Student: An arginine on a target helix meets a pair of binder glutamates. What surrounds it?

Tutor: A largely hydrophobic face of a gammaproteobacterial diguanylate cyclase, with acidic residues at its edge. A 65-residue minibinder lays its first helix across it. Every structure and binding effect here is computed, not measured.

Student: The target sequence is: MTRCFNRRYLTELAHRQLDAWGCLVFDLDHFKEINDTQGHAEGDAVLIKFAAFLESKLLDNEAVIRLGGDEFLVFVPGATAERMHQLEDCYRDHADEAPIRFSGGCAVSRPHESVGDTINRADLKLYDRRKQERS

The starting binder, our first parent sequence, is: MLSLEERFILALNIFKRIFRKEGITDYEEQYNAAKEEMKEFIKDPEYAKIFDKAFEKVKKEDENR

The first trial makes the binder edits I18->M and E22->K. I18 rests on target L67, and E22 forms a salt bridge with that arginine, target R7. Do they reduce predicted affinity?

Tutor: Yes, greatly, and no reliable pose emerges. Methionine may fit poorly, or lysine may repel the arginine; this pair cannot separate the two. The parent sequence stays.

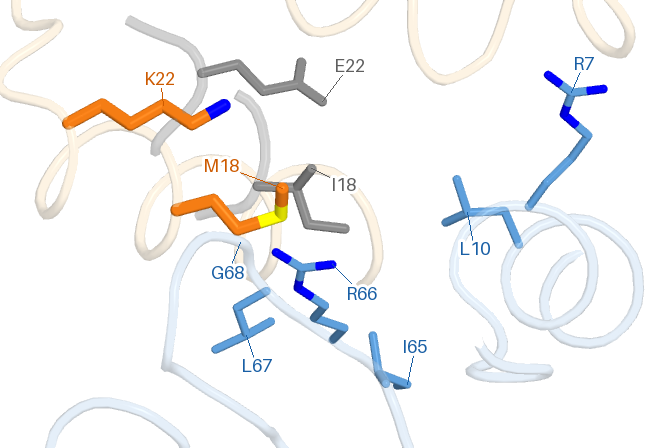
I18->M and E22->K near target R7 and L67, with old side chains gray, new ones orange and target residues blue. The close-ups each come from a single predicted structure, whose polar contacts are dashed; the discussion ignores those that don't recur across predictions.

Student: K21 lies against target L67 and G68 and pairs with target E71. Would K21->H disrupt binding?

Tutor: No, predicted binding improves greatly, and this becomes the parent sequence. Histidine keeps those neighbours and hydrogen-bonds to E71. Its compact ring probably settles over the glycine better than a flexible lysine.

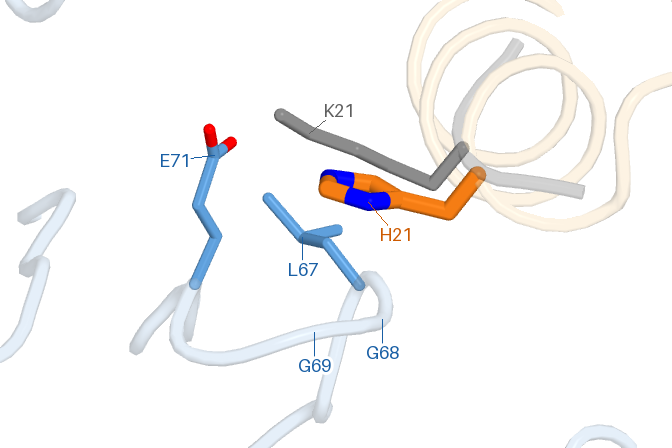
K21->H beside target L67, G68 and E71.

Student: L2, in the opening loop, touches target L18, D19 and W21. Is L2->M tolerated?

Tutor: Yes, with predicted affinity about unchanged, so it is not kept. Methionine makes the same contacts, including a backbone hydrogen bond to L18 that needs no particular side chain.

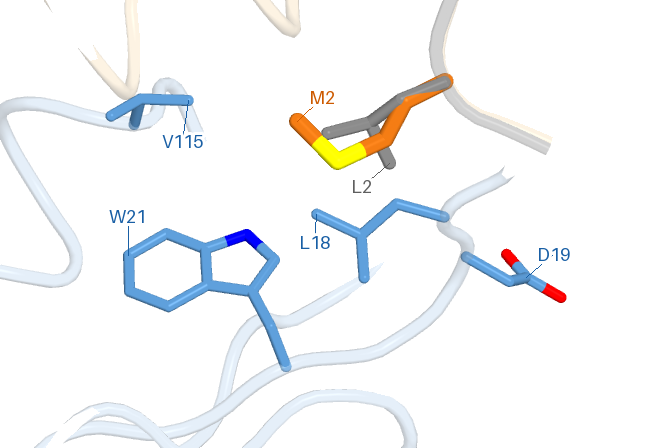
L2->M beside target L18, D19 and W21.

Student: Comment on L2->M together with N13->T. N13 only grazes target V115, G116 and I119.

Tutor: The pair favours binding in the prediction, and both edits enter the parent sequence. T13 sits against V115, while M2 leaves D19. Since L2->M alone changes little, threonine probably helps by offering valine a methyl group, though the edits may cooperate.

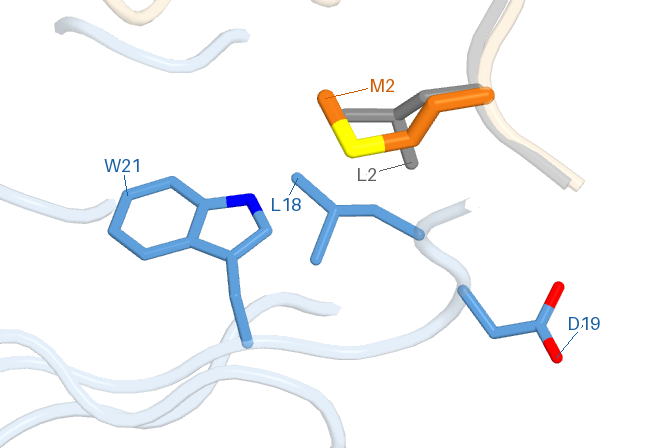
L2->M, one edit of the pair, near target L18, D19 and W21.

Student: F19 just brushes target R7. Weaker or stronger with F19->A?

Tutor: Predicted weaker, so it is dropped. Alanine has no lasting target contact, and the salt bridge from binder E37 to target R7 disappears. The ring may brace the binder's helices, holding other residues in place.

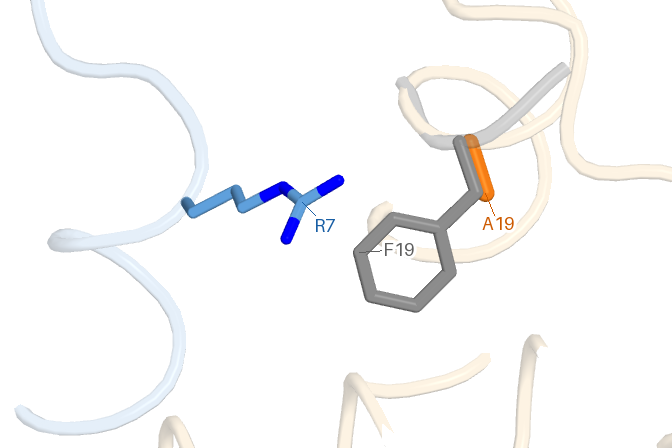
F19->A near target R7.

Student: Binder R7 hydrogen-bonds to the backbone of target A14 and R16, and I14 touches target L10. Do R7->L and I14->M reduce affinity?

Tutor: Yes, the predicted loss is large, and neither is kept. The pose shifts: L7 meets target L13 and A14, and M14 reaches target F5, I65 and L73. Leucine cannot replace the arginine's side-chain hydrogen bonds, but the longer methionine could also displace the helix.

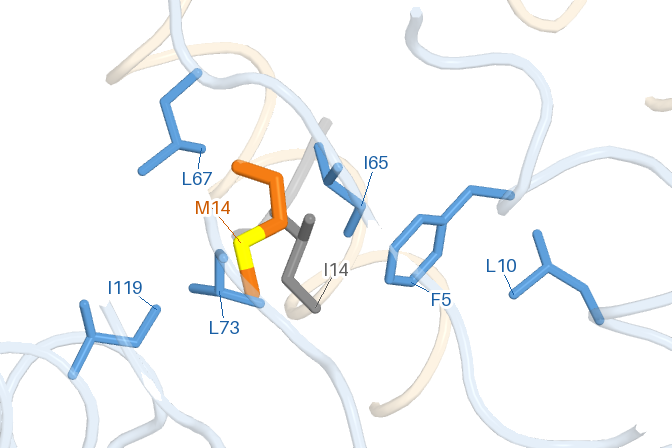
I14->M, one edit of the pair, among target F5, L10, I65 and L73.

Student: L4 touches target A14, and T13 touches target V115. Would L4->A with T13->N disrupt binding?

Tutor: Yes, modelled binding weakens, so the parent sequence stands. A4 loses steady contact, while N13 still reaches V115. The result fits a preference for threonine, but trimming the leucine could equally explain it.

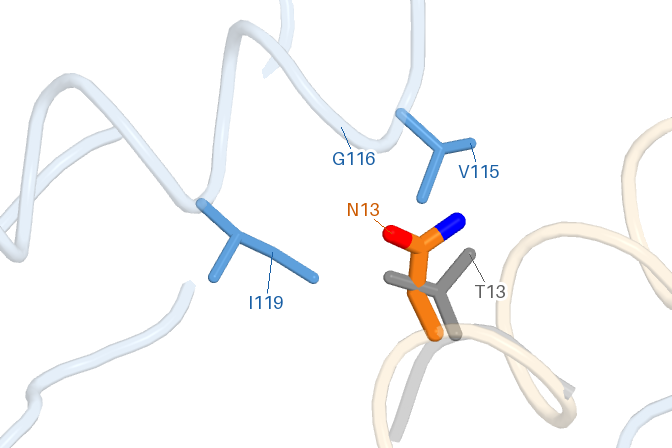
T13->N, one edit of the pair, near target V115, G116 and I119.

Student: H21 covers target L67 and G68 and hydrogen-bonds to target E71. Is reverting with H21->K tolerated?

Tutor: No, predicted affinity falls, and histidine stays. Lysine restores the salt bridge to E71, so shape apparently matters more here than a full positive charge.

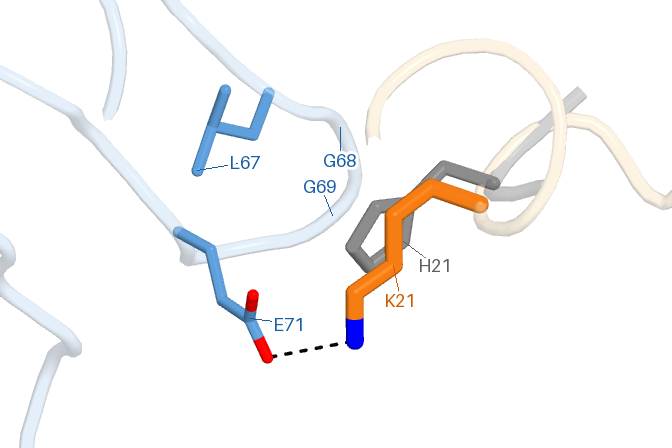
H21->K beside target L67, G68 and E71.

Student: F8 rests on target A14, and A11 hardly reaches target L10. Do F8->Y and A11->I favour or disfavour binding?

Tutor: They are predicted to favour it, and both join the parent sequence. Y8 keeps A14, while I11 contacts target L10, L13 and A14. Isoleucine plausibly fills a hydrophobic gap, although neither edit is tested alone.

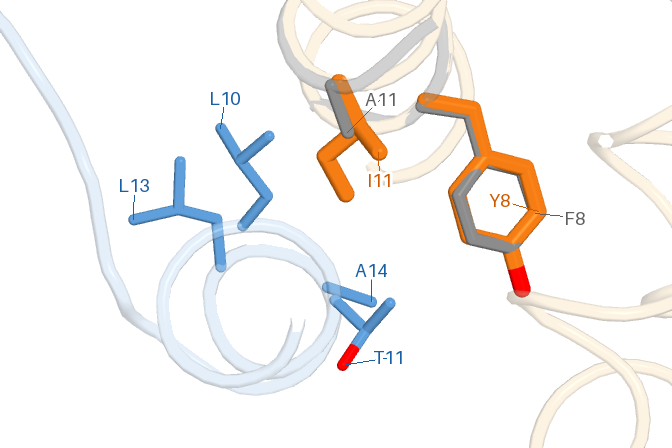
A11->I and F8->Y beside target L10, L13 and A14.

Student: R17 touches target L67 and forms salt bridges with target E71 and D123. F41, on the second helix, covers target T11, E12, A14 and H15. Weaker or stronger with R17->D and F41->M?

Tutor: Weaker in the model, so both are discarded. D17 loses the salt bridges and only skims target L67 and I119; M41 retains just T11 and A14. An acid facing acids and the loss of a broad ring could each contribute.

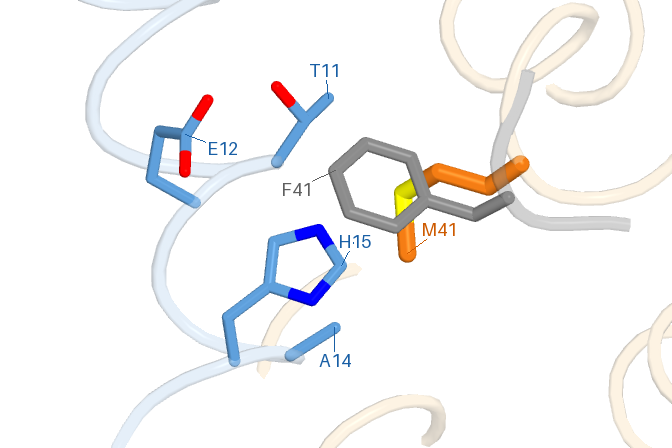
F41->M, one edit of the pair, near target T11, E12, A14 and H15.

Student: I18 sits against target L67. Does I18->L reduce affinity?

Tutor: Yes, predicted affinity drops, and isoleucine stays. Leucine still touches L67, so the contacts offer no clear explanation. Perhaps the spot needs isoleucine's branching close to the backbone.

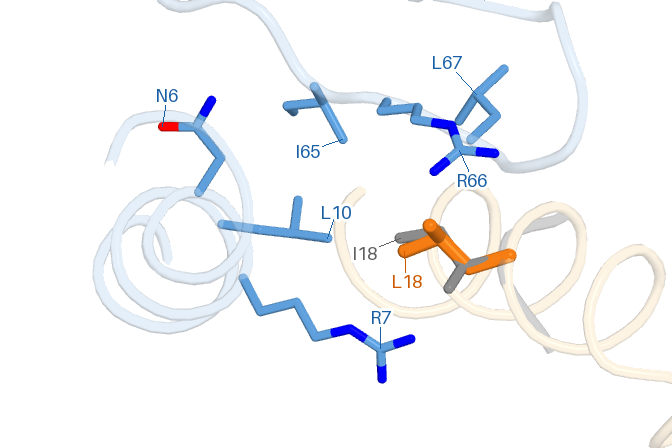
I18->L near target R7, L10, I65 and L67.

Student: Binder L10 nestles against target W21, F75 and V115, and F41 covers target T11, E12, A14 and H15. Would L10->F with F41->Y disrupt binding?

Tutor: Yes, severely in the prediction, so neither stays. F10 adds target L13, but binder M2 loses target W21, and Y41 keeps only T11 and H15. The larger ring may crowd the pocket, or tyrosine's hydroxyl may fit badly.

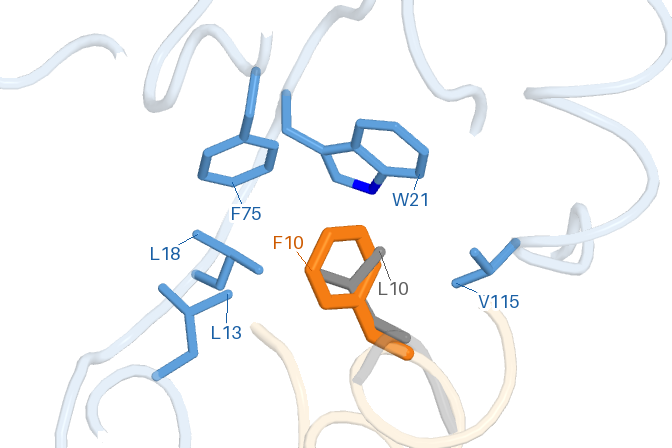
L10->F, one edit of the pair, among target L13, W21, F75 and V115.

Student: Back to I18 and its contact with target L67: is I18->Y tolerated?

Tutor: No, much predicted affinity is lost, and it is dropped. Tyrosine leaves L67 for target F5 and hydrogen-bonds to target R7, which loses its contacts with binder F15 and E22. The ring seems too bulky for isoleucine's place.

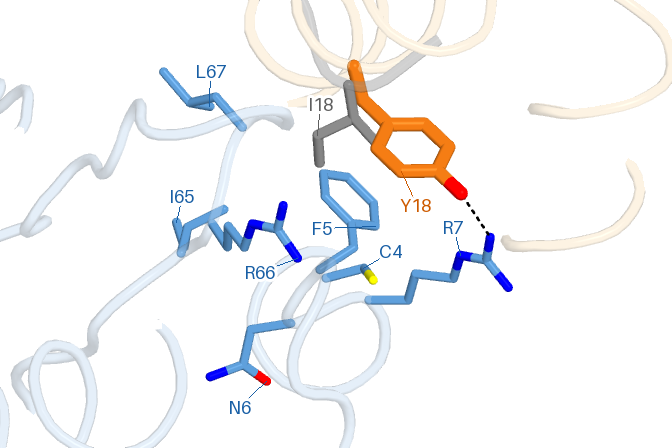
I18->Y near target F5, R7 and L67.

Student: E22 pairs with target R7. Comment on whether E22->D favours binding.

Tutor: It neither helps nor hurts appreciably in the model, so glutamate remains. Aspartate keeps the salt bridge, suggesting the arginine can accommodate a shorter partner.

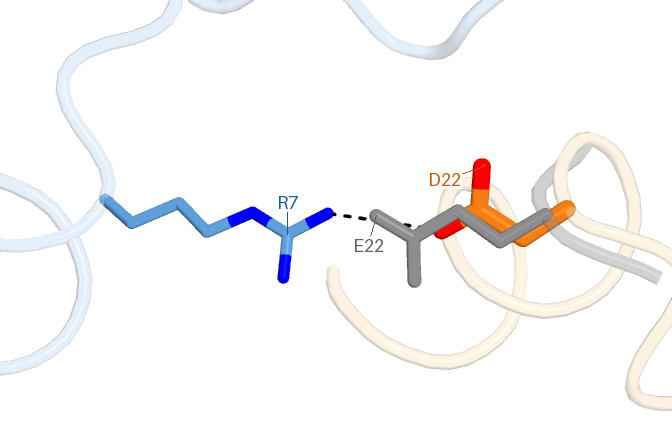
E22->D beside target R7.

Student: M2 touches target L18 and W21, and E22 has that salt bridge. Weaker or stronger with M2->L and E22->K?

Tutor: Predicted to be much weaker, and neither is kept. L2 holds its contacts and adds target D19. K22 has no stable partner, and binder F15 loses target R7. Charge reversal is a candidate cause, but the pair does not isolate it.

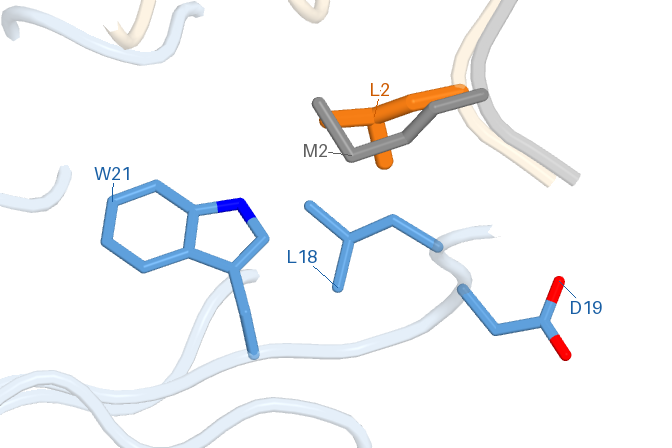
M2->L, one edit of the pair, beside target L18, D19 and W21.

Student: Y8 touches target A14, and I14 touches target L10. Do Y8->S and I14->V reduce affinity?

Tutor: No, predicted affinity stays about level, and the parent sequence is unchanged. V14 keeps its contact. S8 lets go of A14, which binder L4 picks up. The ring looks dispensable, hinting that I11 drives the earlier gain.

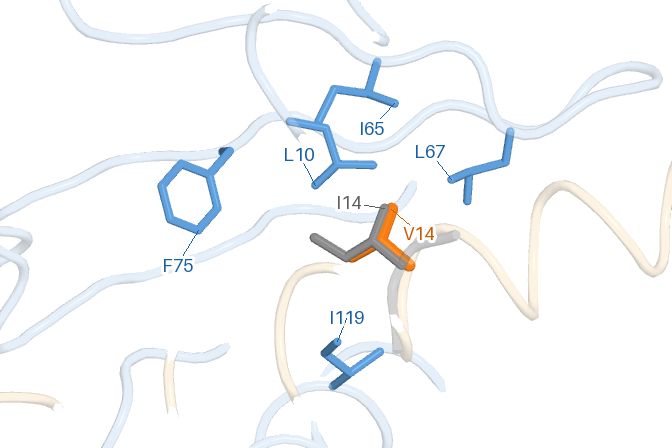
I14->V, one edit of the pair, near target L10, I65 and L67.

Student: Would E22->K alone, replacing that partner of target R7, disrupt binding?

Tutor: No, predicted binding looks undisturbed, though with no gain it is not adopted. K22 makes no steady contact, so this salt bridge seems expendable, perhaps because binder E37 also pairs with the arginine. That casts suspicion on I18->M in the first trial, albeit in a different parent sequence. The large loss alongside M2->L remains unexplained, since leucine and methionine look interchangeable earlier; it may depend on the combination.

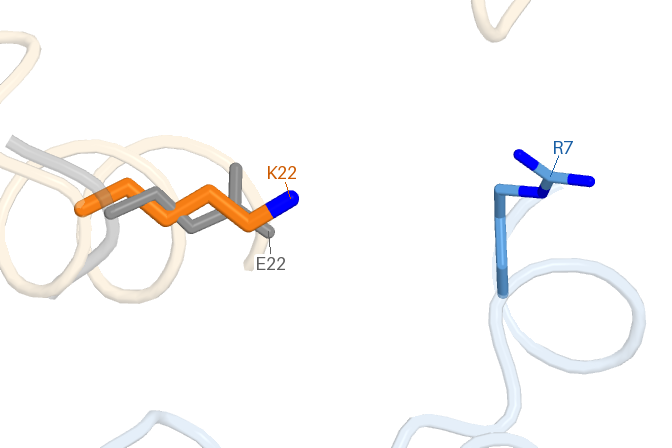
E22->K near target R7.

Student: Which design is best overall?

Tutor: The one carrying L2->M, F8->Y, A11->I, N13->T and K21->H. It is predicted to bind far better than the start, with a confidently modelled interface.

Its sequence is: MMSLEERYILILTIFKRIFRHEGITDYEEQYNAAKEEMKEFIKDPEYAKIFDKAFEKVKKEDENR

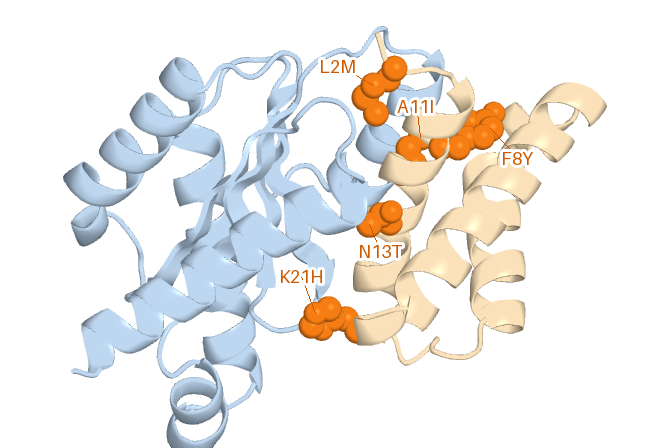
The final complex, with the target pale blue, the binder pale orange and side chains that differ from the start as orange spheres.

Student: So what does this target want from a binder?

Tutor: The predictions favour a helix with closely fitted hydrophobic side chains. The clearest preferences are binder I18 against target L67, H21 beside target G68 and E71, and F19 as apparent support. Paired edits suggest binder I11 over target L10, L13 and A14, and T13 against target V115.

With the same caution, they favour keeping binder L10 in the pocket by target W21 and F75, binder R7 bonding to the target backbone, R17 facing target E71 and D123, and F41 across the target helix. Binder positions 2, 8 and 22 look more permissive, and valine can serve at 14.

Avoid leucine or tyrosine at binder position 18, alanine at 19, lysine at 21, and L2 combined with K22. Extra bulk at 10 and an acid at 17 are also suspect. Here the predictions reward fit more consistently than an added salt bridge.